Designing an antibody Fv against a GIY-YIG nuclease family protein

The target, a GIY-YIG nuclease family protein from Cytophagales, has the sequence: MPCRVGITTDPAKRKSYWESQVIGLKNWKILASYNAKSKALEHEKRYAERYGCKLSLGGVDGKGSWSVYRFEYLRTKPEKKPKS

The starting antibody Fv is: VH: QVQLTESGPGLVAPSQSLSITCTVSGFSVTSFNVHWVRQPPGKGLEWLVVILNSGSEYYNSALKSRLSISKDNSKSQVFLKMNSLQTDDTAMYYCARDDFSFYWGQGTTLTVSS VL: DIELTQSPATLSVTPGDSVSLSCRASQSILKFLHWYQQKSHESPRLLIKYASILESGIPSRFSGSGSGTDFTLSINSVETEDFGMYFCQQMFSNTTTFGGGTKLEIK

The two are predicted to dock like this:
Amino acid sequence: MPCRVGITTDPAKRKSYWESQVIGLKNWKILASYNAKSKALEHEKRYAERYGCKLSLGGVDGKGSWSVYRFEYLRTKPEKKPKS
Amino acid sequence: QVQLTESGPGLVAPSQSLSITCTVSGFSVTSFNVHWVRQPPGKGLEWLVVILNSGSEYYNSALKSRLSISKDNSKSQVFLKMNSLQTDDTAMYYCARDDFSFYWGQGTTLTVSS
Amino acid sequence: DIELTQSPATLSVTPGDSVSLSCRASQSILKFLHWYQQKSHESPRLLIKYASILESGIPSRFSGSGSGTDFTLSINSVETEDFGMYFCQQMFSNTTTFGGGTKLEIK
Repeated sequence: MPCRVGITTDPAKRKSYWESQVIGLKNWKILASYNAKSKALEHEKRYAERYGCKLSLGGVDGKGSWSVYRFEYLRTKPEKKPKS
Repeated sequence: QVQLTESGPGLVAPSQSLSITCTVSGFSVTSFNVHWVRQPPGKGLEWLVVILNSGSEYYNSALKSRLSISKDNSKSQVFLKMNSLQTDDTAMYYCARDDFSFYWGQGTTLTVSS
Repeated sequence: DIELTQSPATLSVTPGDSVSLSCRASQSILKFLHWYQQKSHESPRLLIKYASILESGIPSRFSGSGSGTDFTLSINSVETEDFGMYFCQQMFSNTTTFGGGTKLEIK
């Protein structure tokens, strides 16, 4: 199964986003949290390199700690097309 | 339920080659990395090698010349081969699934003795 | 290669004591540090992942802390089943390594 890794300051909101974007989301996990975004980005990069997961686009800058998350999925949902 | 079961020859003579098989169930070897680790009697854990889900292989640098790893996806098996065995290769040999941390097999004992 | 140094090598305690075990990395590994317990003739058992996350089914008397190079496993009120070997493991690099272990033994 393909996997993704990403960072977020709001894990619940980010999980809901991915549930709307992929089919068959499973094995959502929070790997670690960091106060510095740069450390979370390094964890994300190393995880992606080690496990062959796709990187997720990061969320906007936020307050508090940066969580590193991962999940598996069957496939990405088709992109919604704008009206003609 | 994830399971890993190691099987090997048990006893081998010095200078011979070792082949150990890790048979897995509950996951696909195309989805997770699998490692080999050994532990000499009364001593610590020594990492040997990994085969990634992608097929890439990384080896313990001190042992690289004597080790190889391979897998058979259709049989759900991962293979460790080690050449030029000596008595200090006597150890418990484990395979482990890497899902951000190790899930260990039960281990199989190898004794290298004349 | 990333070296992990565990200290002390042996820790002799009485049940009910609280203890801390140290693991130091030769370079920063962020939070890519796991802790395992190993009893005689058994496979290692995962206790703590990513420095501080308690594995499901592990008693809450176990906790982990640290980031970068200095990591600690703490056991509040040691129980008789806690005696055995404890190993740290880094998974920062593609080549993982283990510390030499700390033996927790009854005084």

The site comprises a helical stretch of the target, from Lys39 to Tyr51, and strand residues Lys29 to Tyr34. Antibody residues are numbered sequentially along each chain and labelled heavy-chain or light-chain; unlabelled residues belong to the target. All structures here are predicted, and every binding outcome is computed from them rather than measured.

Trial 1 combines heavy-chain D98Q and F100L with light-chain S93L. Heavy-chain Asp98 hydrogen-bonds to Tyr51, heavy-chain Phe100 lies against Lys29, Leu31, Tyr47, Tyr51 and Arg70, and the light-chain Ser93 backbone hydrogen-bonds to Arg50. The variant is predicted to bind worse, so the starting design remains the running best. No reliable complex emerges, leaving the loss of a charge and of an aromatic ring as possible causes.

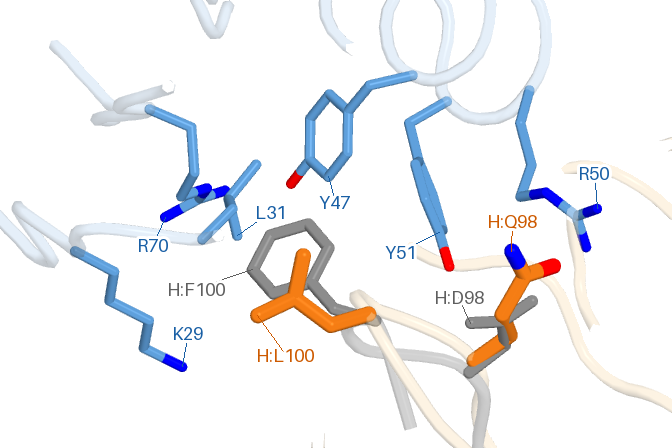
Heavy-chain F100L and D98Q near Lys29, Tyr47 and Tyr51, with old side chains gray, new ones orange and target residues blue. In every panel, a dashed line is a polar contact in that particular model; the text counts only contacts that most of the models share.

Trial 2 makes heavy-chain L52V and D98I and light-chain S93I. Heavy-chain Leu52 only grazes Arg50, while the other two residues hydrogen-bond to Tyr51 and Arg50, respectively. Predicted affinity decreases. The binding geometry is uncertain, but isoleucine at heavy-chain 98 cannot supply a side-chain hydrogen bond.

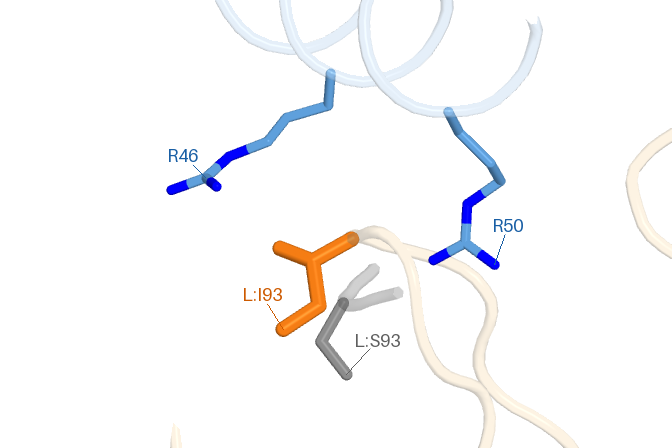
Light-chain S93I beside Arg46 and Arg50.

Trial 3 introduces heavy-chain N33Q and D98M and light-chain F92Q. Besides the acid at Tyr51, these replace heavy-chain Asn33, which hydrogen-bonds to the Arg50 backbone, and light-chain Phe92, which rests on Arg46. Calculations indicate that the set disfavors complex formation. Without a dependable structure, the three effects cannot be separated.

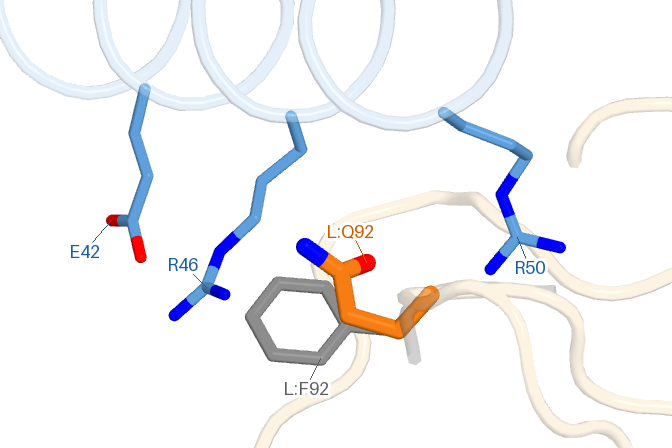
Light-chain F92Q with Glu42, Arg46 and Arg50.

Trial 4 joins heavy-chain S31G and D98T to light-chain S93A. Heavy-chain Ser31 brushes Met1, and the other two again hold Tyr51 and Arg50. The combination is likely detrimental to modelled binding, and its placement is unresolved. Every variant so far removes the acid at heavy-chain 98, which suggests that it matters, although it never changes alone.

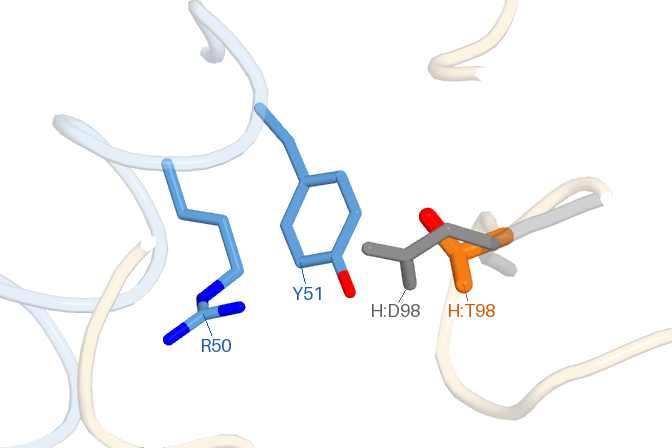
Heavy-chain D98T near Arg50 and Tyr51.

Trial 5 tests heavy-chain D99L with light-chain L30K and F92L. Heavy-chain Asp99 forms a salt bridge with Lys29, light-chain Leu30 nestles among Tyr34, Lys39, Glu42 and His43, and light-chain Phe92 covers Arg46. This variant is expected to bind worse. No trustworthy arrangement is found, but removing an acid and adding a lysine plausibly suits this rather basic surface poorly.

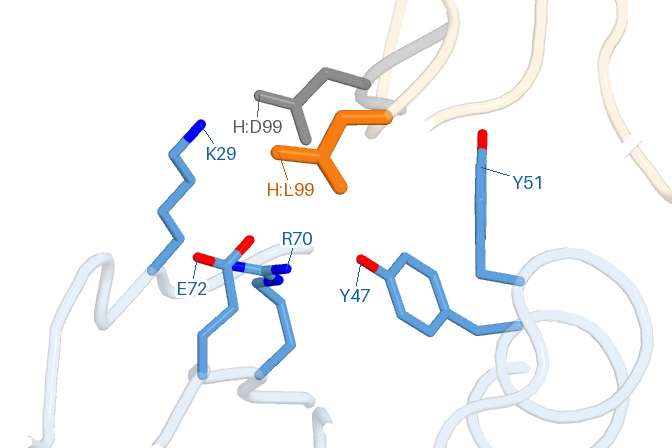
Heavy-chain D99L with Lys29, Tyr47 and Arg70.

Trial 6 makes heavy-chain N53I and light-chain F32Q and N94G. Heavy-chain Asn53 hydrogen-bonds to the Tyr51 backbone, light-chain Phe32 lies on His43 and Arg46, and light-chain Asn94 scarcely reaches Arg50. Computed affinity falls. The complex is too uncertain to show which loss matters.

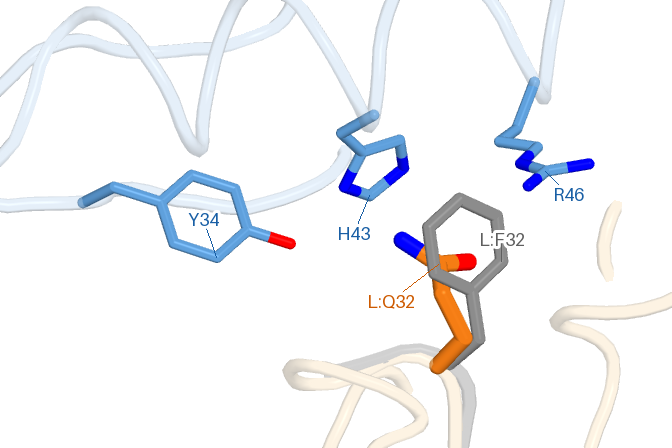
Light-chain F32Q near Tyr34, His43 and Arg46.

Trial 7 applies light-chain F32Q alone, replacing the ring on His43 and Arg46. Calculations indicate that it disfavors complex formation, again without a settled structure. This mutation is therefore sufficient for a predicted loss, probably because a flexible amide cannot replace a broad aromatic face against the helix.

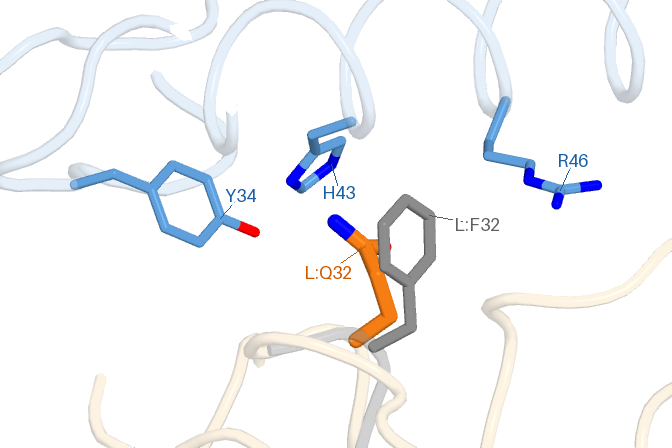
Light-chain F32Q as a single mutation, with Tyr34, His43 and Arg46.

Trial 8 combines heavy-chain L52S with light-chain K31R and F32W. Light-chain Lys31 hydrogen-bonds to the Ser33 backbone and leans on Tyr34; the other two residues skim Arg50 and cover His43 and Arg46, respectively. The set is likely detrimental in the model. No clear contacts explain the result, even though both light-chain mutations conserve chemical character.

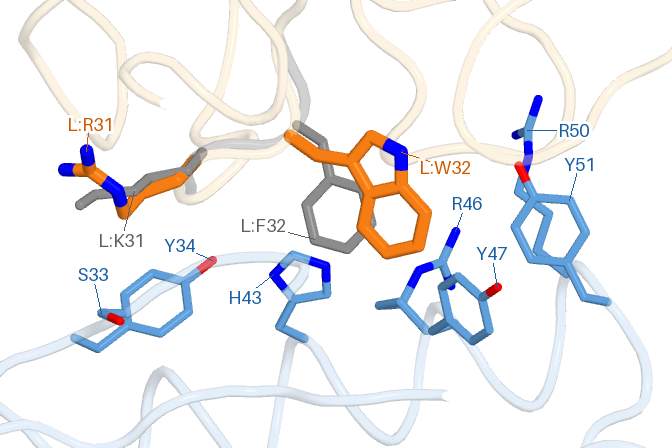
Light-chain F32W and K31R with Ser33, Tyr34, His43 and Arg46.

Trial 9 makes light-chain F92Y, adding a hydroxyl to the ring that rests on Arg46. The variant is predicted to bind better and becomes the running best. The tyrosine packs against and hydrogen-bonds to both Glu42 and Arg46, and its backbone bonds to Arg46 and Arg50. Elsewhere, light-chain Ile53 reaches Leu31 and heavy-chain Phe100 leaves Arg70. The gain probably comes from keeping the ring while offering a polar group to charged neighbors.

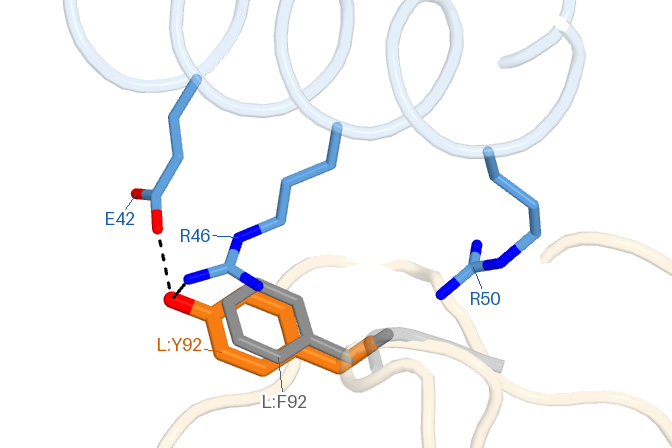
Light-chain F92Y with Glu42, Arg46 and Arg50.

Trial 10 introduces light-chain K31W, Y50K and M91D. Light-chain Lys31 engages the strand from Ala32 to Tyr34, light-chain Tyr50 spans Leu31 and His43, and light-chain Met91 lies along Arg50. Predicted affinity drops sharply relative to the running best. No credible complex is obtained, but exchanging two packing side chains for charged ones may be costly, as may disturbing the strand contact.

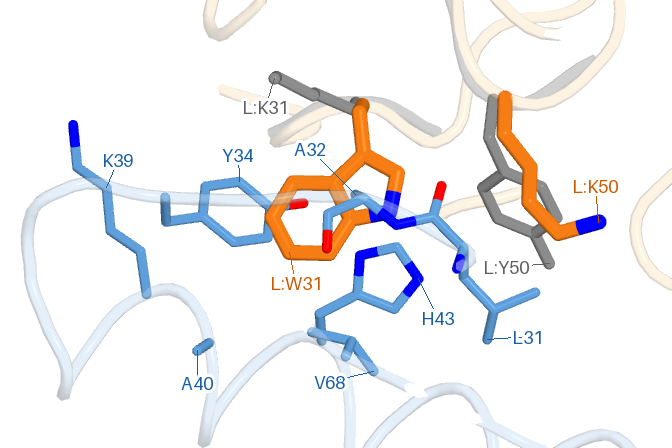
Light-chain K31W and Y50K near Leu31, Ala32, Tyr34 and His43.

Trial 11 pairs heavy-chain N33Q with light-chain F32S and I53W. The old residues, in order, bond to the Arg50 backbone, cover His43 and Arg46, and touch Leu31. Calculations indicate that the set strongly disfavors complex formation. The geometry is undetermined, though losing the ring at light-chain 32 echoes trial 7.

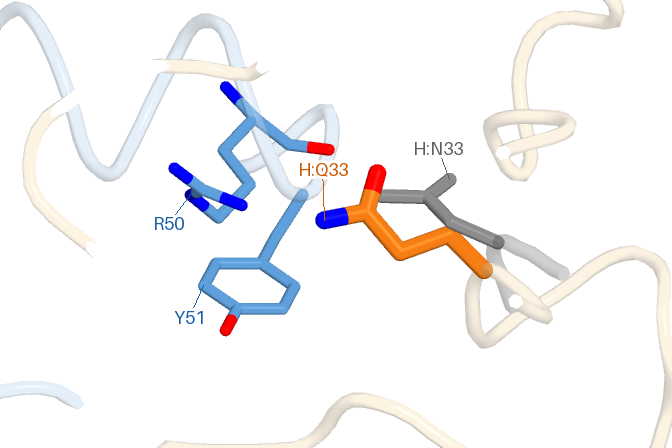
Heavy-chain N33Q beside Arg50 and Tyr51.

Trial 12 makes heavy-chain L52W, D98E and F100D. In this chain, Leu52 grazes the target's Arg50, Asp98 bonds to its Tyr51, and Phe100 packs against its Lys29 and Leu31. The combination is likely to be highly beneficial for modelled binding and becomes the running best. Heavy-chain Trp52 now lies against Arg50, while heavy-chain Glu98 keeps the Tyr51 bond and adds packing and a salt bridge to Arg50. Heavy-chain Asp100 pairs with Lys29 and hydrogen-bonds to Tyr47. Better charge matching and fuller coverage of Arg50 are plausible reasons, but no mutation can take sole credit.

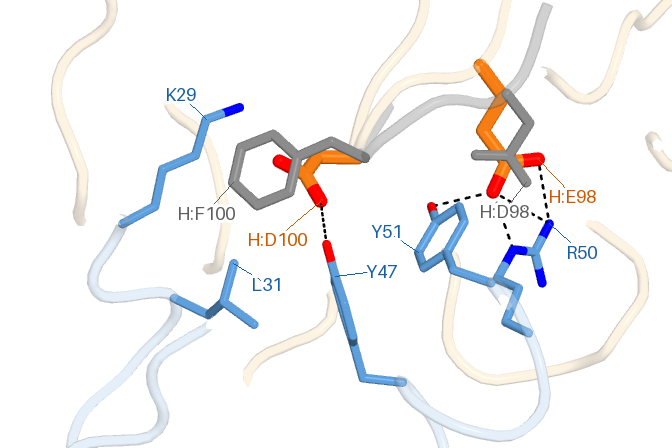
Heavy-chain F100D and D98E with Lys29, Tyr47, Arg50 and Tyr51.

Trial 13 combines heavy-chain E98D with light-chain L30F and Y50H. These alter the acid at Arg50 and Tyr51, the leucine among Tyr34, Lys39, Glu42 and His43, and the ring across Leu31 and His43. The variant is predicted to bind worse. Heavy-chain Asp98 keeps the salt bridge but no longer packs on Arg50, light-chain Phe30 misses His43, and light-chain His50 retains both partners. Some contacts appear elsewhere, but heavy-chain Asp100 loses Lys29 and Tyr47, and light-chain Tyr92 loses a hydrogen bond to Arg46. The cost may be spread across the interface.

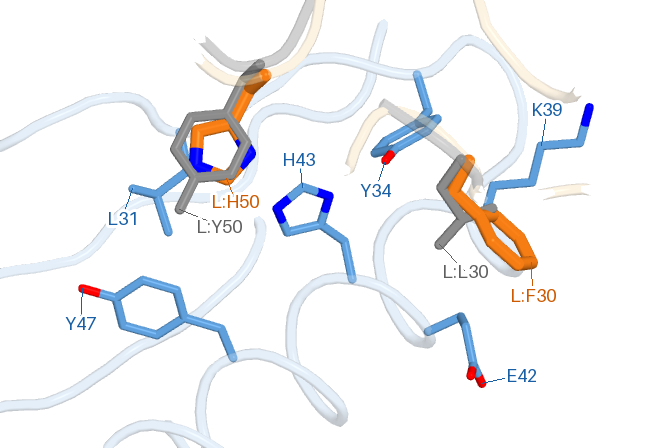
Light-chain L30F and Y50H with Leu31, Tyr34, Glu42 and His43.

Trial 14 tests light-chain N94D, at a residue on the fringe of Arg50. Computed affinity roughly matches the running best, and the mutation is not retained. The aspartate remains just as peripheral, although light-chain Tyr92 gains packing against Glu42. A complementary charge apparently adds little unless it can engage its partner.

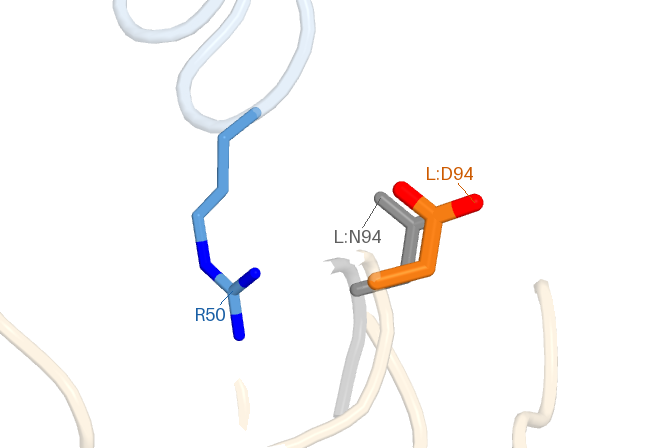
Light-chain N94D near Arg50.

Trial 15 makes heavy-chain N33H with light-chain F32W and I53L. Heavy-chain Asn33 now only brushes Arg50 and Tyr51, light-chain Phe32 covers His43 and Arg46, and light-chain Ile53 touches Leu31. Calculations indicate that the set favors complex formation, and it becomes the running best. Heavy-chain His33 hydrogen-bonds to the Arg50 backbone, light-chain Trp32 extends its packing to Tyr47, and light-chain Leu53 stays on Leu31. The bond and the larger ring may both help. Since F32W also appears in trial 8, that earlier loss probably reflects its companion mutations or the different background.

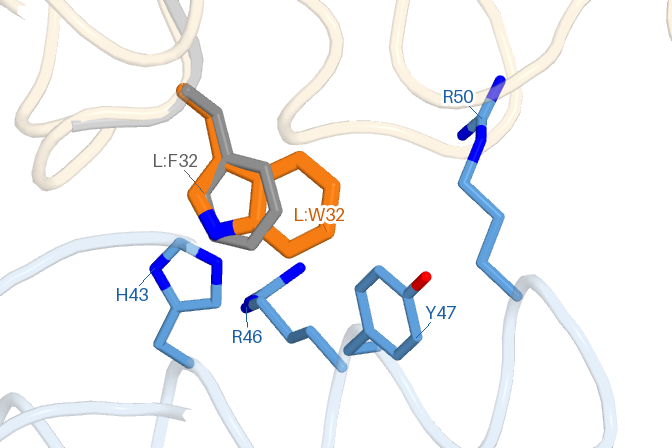
Light-chain F32W with His43, Arg46, Tyr47 and Arg50.

The overall best design carries heavy-chain N33H, L52W, D98E and F100D and light-chain F32W, I53L and F92Y. It is predicted to bind far better than the start, with a confidently modelled interface.

Its sequence is: VH: QVQLTESGPGLVAPSQSLSITCTVSGFSVTSFHVHWVRQPPGKGLEWLVVIWNSGSEYYNSALKSRLSISKDNSKSQVFLKMNSLQTDDTAMYYCAREDDSFYWGQGTTLTVSS VL: DIELTQSPATLSVTPGDSVSLSCRASQSILKWLHWYQQKSHESPRLLIKYASLLESGIPSRFSGSGSGTDFTLSINSVETEDFGMYFCQQMYSNTTTFGGGTKLEIK

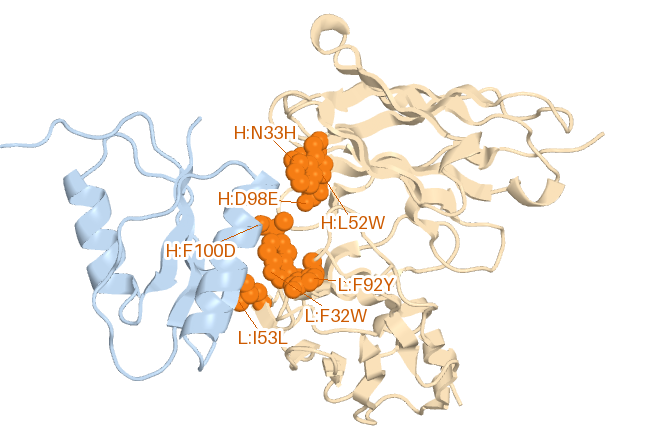
The final complex, with the target pale blue, the binder pale orange and side chains that differ from the start as orange spheres.

The predictions favor a binder that surrounds Arg50 and Tyr51, with glutamate at heavy-chain 98, tryptophan at heavy-chain 52, and hydrogen bonds to the Arg50 backbone from heavy-chain His33 and the main chain of light-chain Ser93. Aspartate is accommodated at heavy-chain 100, though only its backbone bond to Tyr51 persists in the final model. Along the helix, they favor an aromatic at light-chain 32 over His43 and Arg46, and tyrosine at light-chain 92 for Glu42 and Arg46, the only improvement isolated to one mutation. Toward the strand, they favor keeping light-chain Leu30, Lys31 and Tyr50, with an aliphatic side chain at light-chain 53 against Leu31.

The clearest thing to avoid is a polar, non-aromatic residue at light-chain 32. Evidence from combined mutations also argues against neutralizing heavy-chain 98 or putting lysine at light-chain 30 or 50, while an extra acid at peripheral light-chain 94 brings no predicted benefit.